Client: Which surface of the RRM domain of human RNA-binding protein Raly does this nanobody cover?

Target: SRVFIGNLNTALVKKSDVETIFSKYGRVAGCSVHKGYAFVQYSNERHARAAVLGENGRVLAGQTLDINMAGE

Starting binder: QVQLQESGGGLVQPGSSLRLSCAASGFTFSDHTMHWVRQAPGKGPEWVSSISSDGGTANYATSVKGRFSISRDNPSKTLYLQMNSLRPEDSAVYYCARPSYEYGDLDPDEGFYRGQGTQVTVSS

In silico complex, binder last:
């Protein structure tokens, strides 16, 4: 139930921004932000899949997000 | 057990091309989005590119778009990165990566299954 977020503009988008955006789909159990990517963990797989469907392809801070379920 | 093995790196001049390969085993390769992540000395890891499980959709970091091309061959369980017009800032260890989706506190170093990496050095 971990979501991978690629092509993230981490110069402008901070960890708290990621947590806020992804809380719309369920309780965020964990979040890490790196250069160009992030992971968000939900306790519920259904919420993780909803986040992928809802946010993949969104333009955030000028970059189109590449979001998928981490692993299978 | 997930295993990934990168190869194809080297020392090249600016403007050169390299093709990286990654041999995968221990999981159903064709079921997974695959990624390239790179890490320069003294810096954190940086996402480079991804390719969907069937190879139909590829995405790139803005810093490499138009220069790098990701591909995969599912029958041979191999991931590739064609790197053209290489620049000194592309110098890094390149990792073939599959995100780990199950477990643990989110640690910068624990987000991926990855191999040993292959060194790419671009220097005049």

Consultant: The beta-sheet face and adjoining loops. Binder H35, P45, W47, P99 and F112 cover the target's aromatic patch of F4, Y37 and F39. Around it lie target R2, H34, K35, D66 and the tail, A70 to E72. Numbering is sequential along each chain, not by antibody convention. All structures and outcomes here are computed, not measured.

Client: Should I prioritize Y101N with D105W?

Consultant: No, predicted binding falls. In CDR3, Y101 rests against target A70 and G71, while D105 grazes target R2. The variant has no reliable pose, and neither swap can be blamed individually.

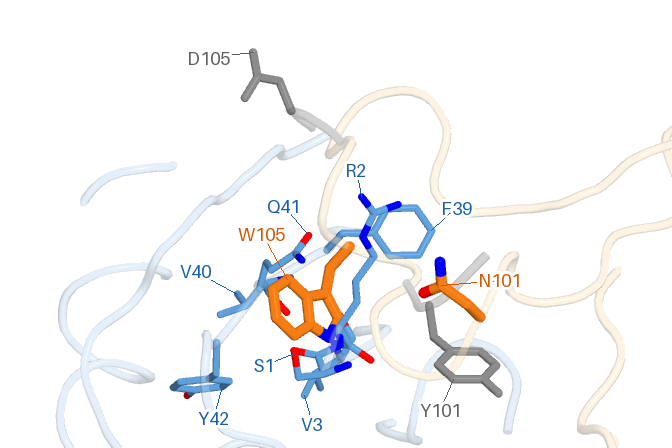
Y101N and D105W overlaid on the earlier pose near target R2, F39 and Q41, with old side chains gray, new ones orange and target residues blue. Only one of the repeated predictions is pictured each time, with dashes for its possible hydrogen bonds; the text follows the consensus of the predictions, so the two can differ.

Client: Should T33N be considered a gain-of-binding variant?

Consultant: No, it is predicted to lose binding. T33 in CDR1 only brushes target N68, and the variant cannot be placed with confidence, so the cause is unclear.

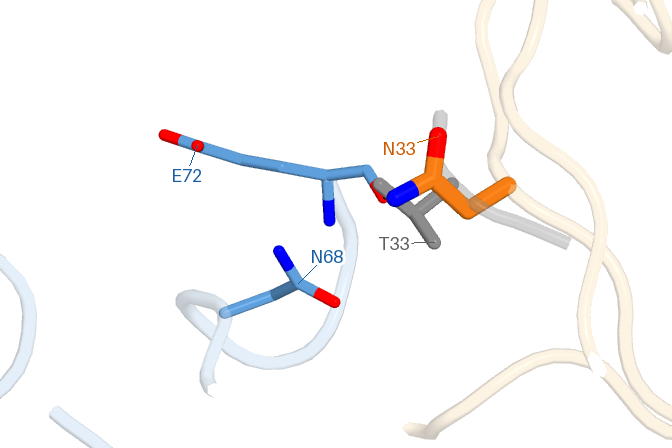
T33N beside target N68 and E72.

Client: Evaluate T33N, E102D, P108E and E110M together: better, worse or equivalent?

Consultant: A better predicted binder, which becomes the current lead. In CDR3, position 102 gives up a faint contact with target Q41, and 108 leaves target H34. However, M110 gains a backbone hydrogen bond to target Y37, while target H34 picks up binder P45 and a backbone hydrogen bond from D109. N33 only skims target N68 and E72. Since T33N alone hurts, the CDR3 swaps probably contribute, perhaps by resettling the loop.

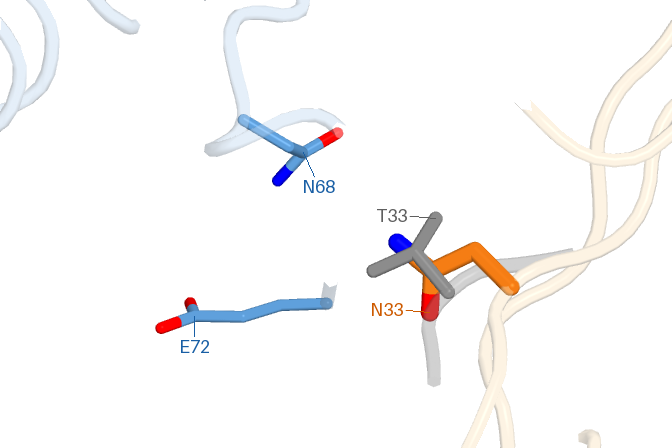
T33N in the combined variant, with target N68 and E72.

Client: Does P99F with M110G make the binder less effective?

Consultant: Yes, far less effective in the prediction. P99 in CDR3 sits against target F39 and A70, and M110 bonds to target Y37; afterwards, no dependable pose emerges. Phenylalanine may crowd the site, or glycine may loosen the loop.

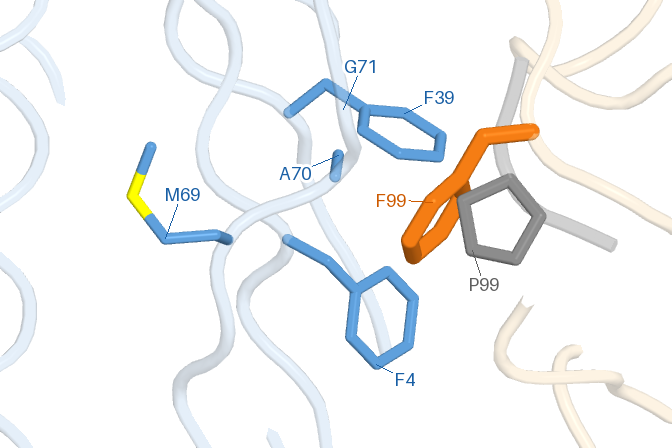
P99F among target F4, F39 and A70.

Client: What is the expected outcome of S100G with D107M?

Consultant: Likely much impaired relative to the current lead. In CDR3, S100 hydrogen-bonds to target R2 through both backbone and side chain, while D107 has no stable partner. The variant's placement is uncertain; added flexibility from glycine is one possible cause.

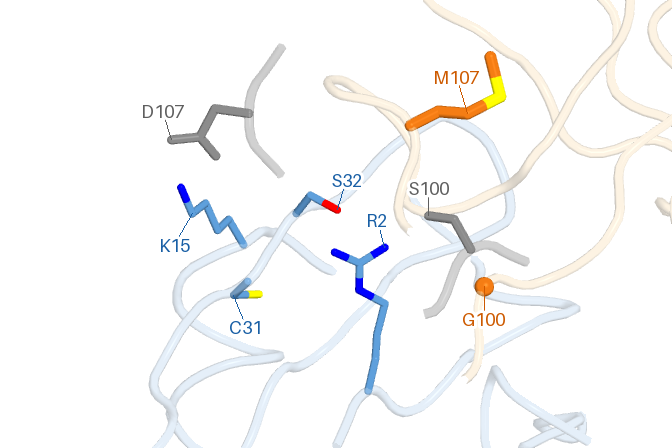
S100G and D107M overlaid on the earlier pose near target R2, C31 and S32.

Client: Does a variant with S50Y, Y101W, D102Y and Y103R deserve priority?

Consultant: No, modelled binding falls. Y50 in CDR2 leans on target D66, and position 101 shifts from target G71 to E72. Position 102 stays unengaged, 103 loses target Q41, and binder D109 loses its bond to target H34. Those losses may outweigh the new packing, though no swap is isolated.

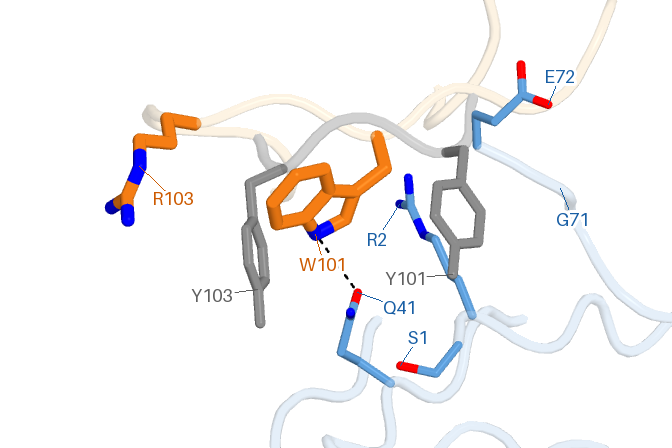
Y101W and Y103R with target R2, Q41, G71 and E72.

Client: Does Y101I count as a gain-of-binding variant?

Consultant: Yes, it gains predicted binding and becomes the current lead. Tyrosine lies against target G71, whereas isoleucine meets A70. A compact, branched hydrocarbon plausibly suits that alanine's methyl group better than a broad ring does.

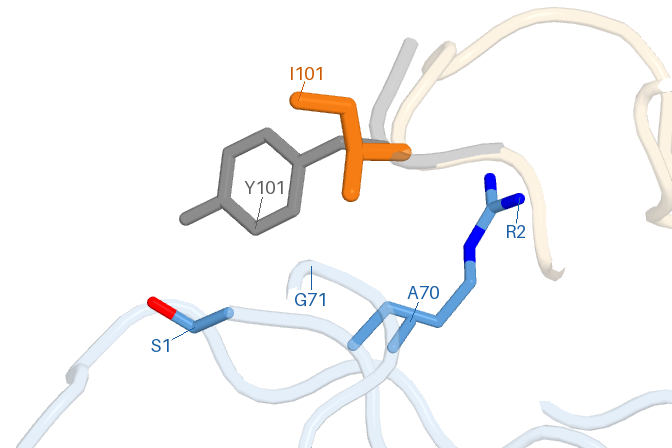
Y101I beside target R2, A70 and G71.

Client: Is S100Q better, worse or equivalent?

Consultant: Equivalent in predicted binding, so S100 stays. The backbone hydrogen bond to target R2 gives way to light contact with R2 and A70, while binder I101 adds target G71. These changes may offset each other.

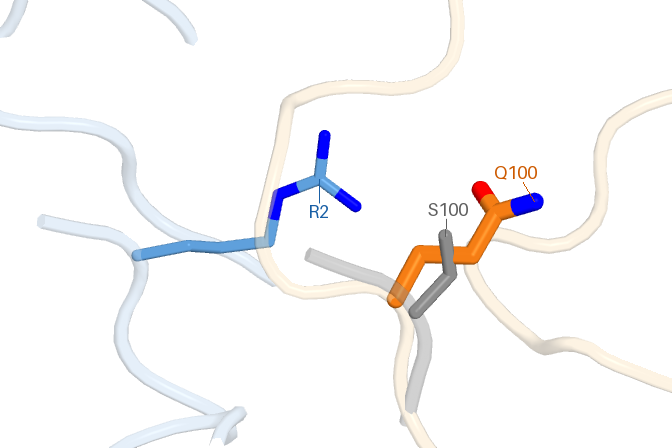
S100Q next to target R2.

Client: Does F112L render the binder less effective?

Consultant: Yes, it is expected to be far less effective. F112 in CDR3 spans target F4, Y37 and F39, but leucine reaches only F39. Binder N59 also loses its packing against target D66. The aromatic patch appears to need a ring wide enough to bridge all three residues.

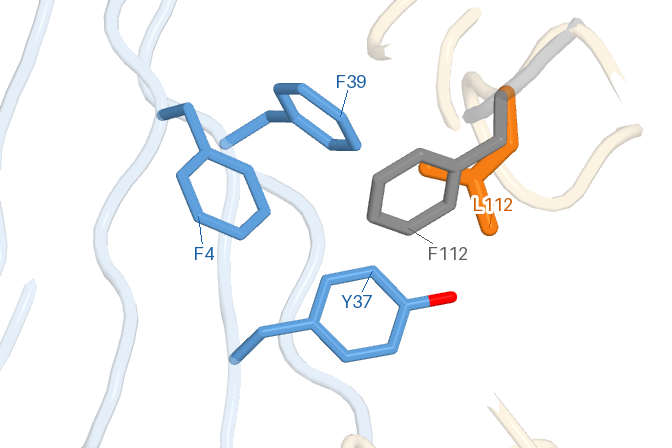
F112L facing target F4, Y37 and F39.

Client: Report the expected outcome of H32Y with P99F.

Consultant: Likely severely impaired, with no trustworthy pose. H32 in CDR1 only grazes target G71 and E72, while P99 fits against target F39 and A70. This second setback involving P99F suggests proline's small, rigid ring matters, although neither variant tests it alone.

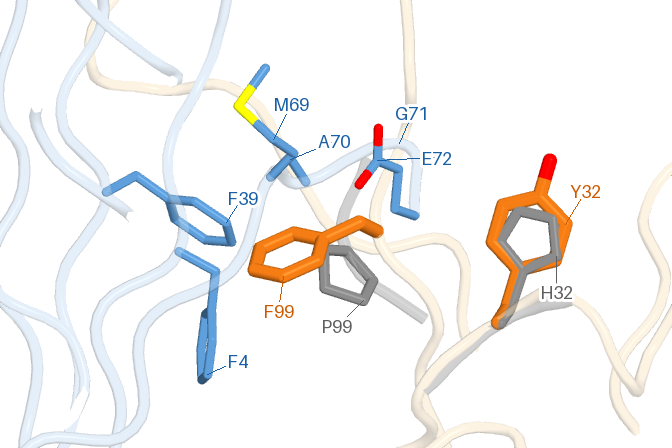
H32Y and P99F overlaid on the earlier pose near target F39, A70 and E72.

Client: Should I prioritize S50Y by itself?

Consultant: No, computed binding falls sharply. Serine's hydrogen bond to target D66 is replaced by tyrosine packing, and framework W47 loses target G36. The ring may be too bulky here, disturbing its neighbour.

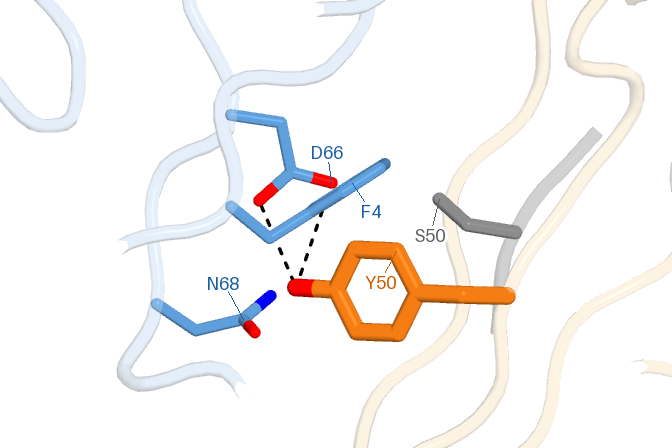
S50Y with target F4, D66 and N68.

Client: Is N59R with L106Y a gain-of-binding variant?

Consultant: No, the predicted effect is neutral, and neither swap is kept. Position 59 in CDR2 still contacts target D66, but binder S50 loses its bond there, and 106 in CDR3 leaves target S32. That bond therefore seems dispensable, which points to bulk as the trouble with S50Y.

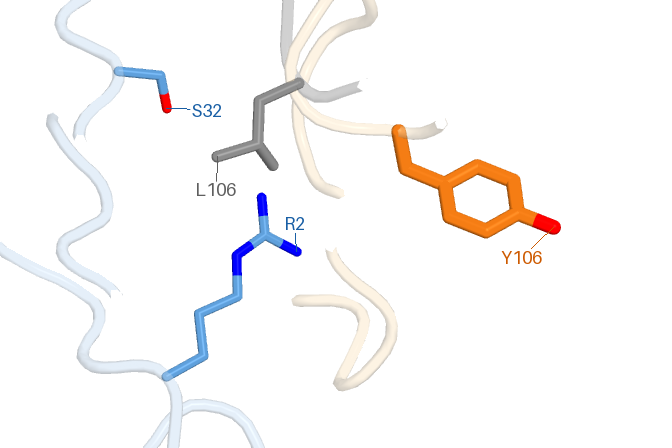
L106Y near target R2 and S32.

Client: Evaluate N33E against the current lead.

Consultant: A far worse binder, by prediction. In the current lead, N33 hydrogen-bonds to target N68 and pairs backbones with target E72. Glutamate yields no reliable pose, possibly because its negative charge is repelled by E72.

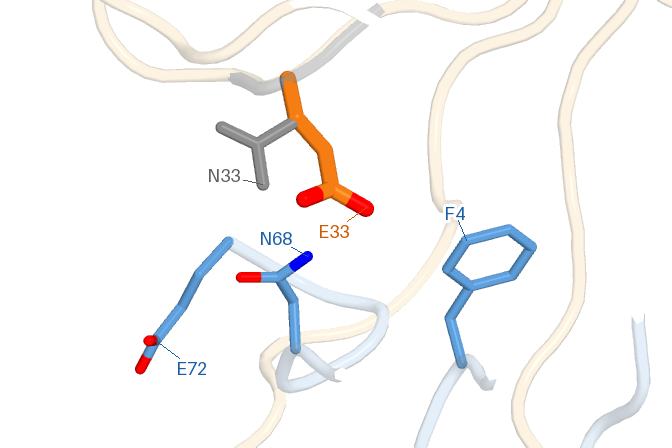
N33E overlaid on the earlier pose near target F4, N68 and E72.

Client: Does D31E make the binder less effective?

Consultant: No, it is modelled as equally effective, and D31 stays. Either acid at this CDR1 position merely brushes target E72, so the extra length seems to matter little.

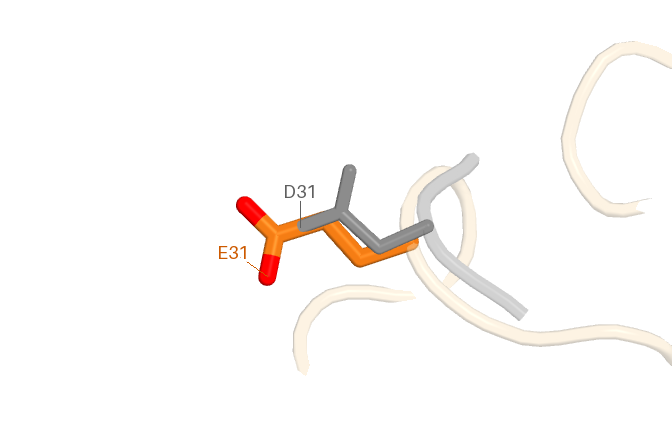
D31E, with no target residue close enough to draw.

Client: What should I expect from H32Y, P99F, S100G and M110E together?

Consultant: Binding is predicted to be greatly impaired. The current lead's P99 meets target F39 and A70, S100 and M110 make backbone bonds to target R2 and Y37, and H32 skims the tail. The variant cannot be placed reliably. P99F and S100G are again suspects, but their effects remain entangled.

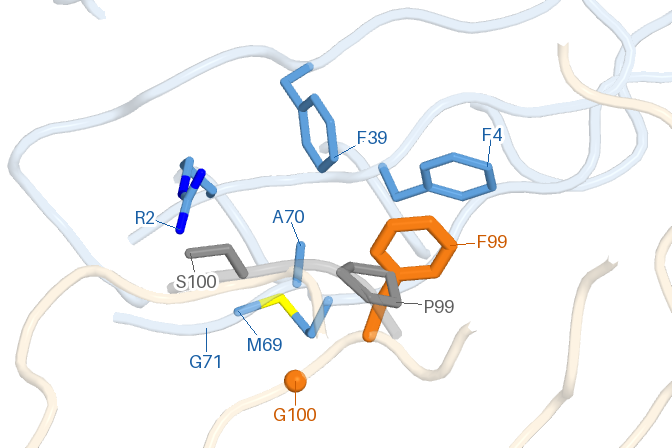
P99F and S100G among target R2, F4, F39 and A70.

Client: Should D54N with Y103P be a priority to make?

Consultant: Yes, predicted binding rises, and this becomes the current lead. Position 54 in CDR2 has no lasting contact either way, and 103 gives up target Q41. Instead, binder L106 reaches Q41, and D107 hydrogen-bonds to target H34. Proline may shape CDR3 so that its neighbours fit better, though D54N could also contribute.

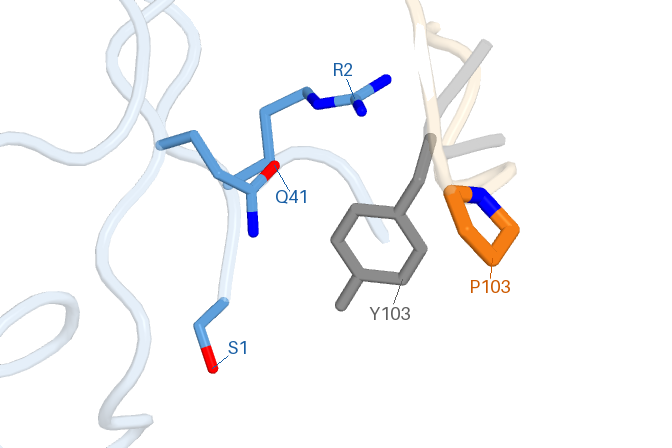
Y103P near target S1, R2 and Q41.

Client: Would H32M, H35I, L106Q and F112L together give a gain of binding?

Consultant: No, a large loss is predicted. In CDR1, M32 settles against target G71 and E72, and I35 retains target F4. But Q106 abandons leucine's contacts with target R2, G30, C31 and Q41, and L112 hardly reaches the aromatic patch. Bonds from binder D102 to target R2 and D107 to target H34 also vanish. F112L is damaging alone, so it may explain much of this.

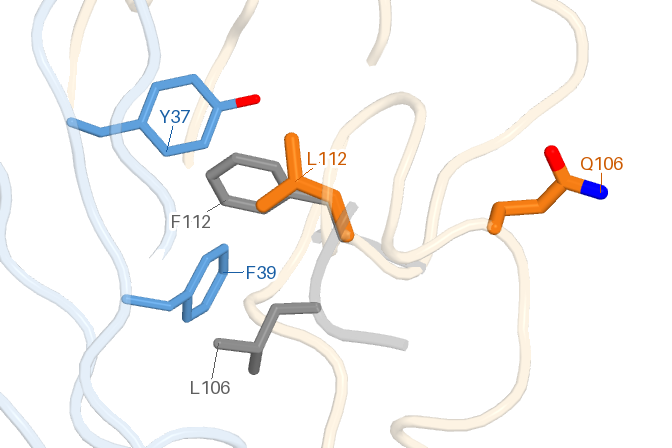
L106Q and F112L with target Y37 and F39, the old binder overlaid on the new pose.

Client: Which design comes out best overall?

Consultant: The one carrying T33N, D54N, Y101I, E102D, Y103P, P108E and E110M. It is predicted to bind far better than the start, with a confidently modelled interface.

Final binder: QVQLQESGGGLVQPGSSLRLSCAASGFTFSDHNMHWVRQAPGKGPEWVSSISSNGGTANYATSVKGRFSISRDNPSKTLYLQMNSLRPEDSAVYYCARPSIDPGDLDEDMGFYRGQGTQVTVSS

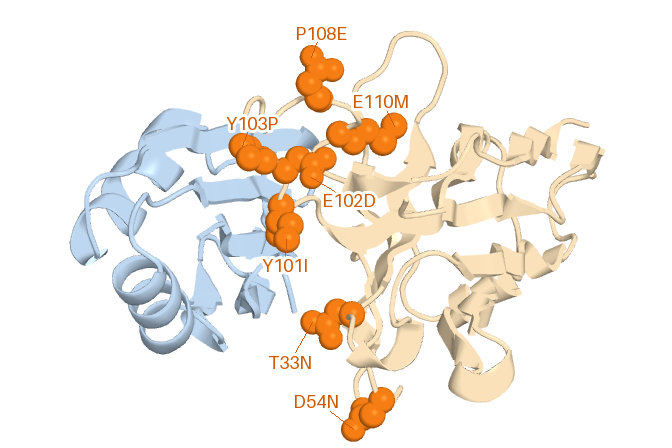
The final complex, target pale blue and binder pale orange, with side chains that differ from the start as orange spheres.

Client: What does this target want from a binder?

Consultant: The predictions favor an aromatic ring at binder 112 across target F4, Y37 and F39, flanked by H35, P45, W47 and compact P99. Near the target's tail, they favor branched, hydrophobic I101 against A70 and an uncharged residue at 33, with asparagine succeeding only alongside CDR3 swaps. Near target D66, they favor a small side chain at 50, with N59 supplying a hydrogen bond.

They also favor a CDR3 that offers backbone bonds to target R2 and Y37, lays L106 by target G30 and Q41, and brings D107 to target H34. Residues without contacts of their own may help set that shape. Avoid leucine at 112, tyrosine at 50 and glutamate at 33, each predicted to be very costly alone. Treat P99F and S100G with caution too, though the evidence against them comes only from combinations.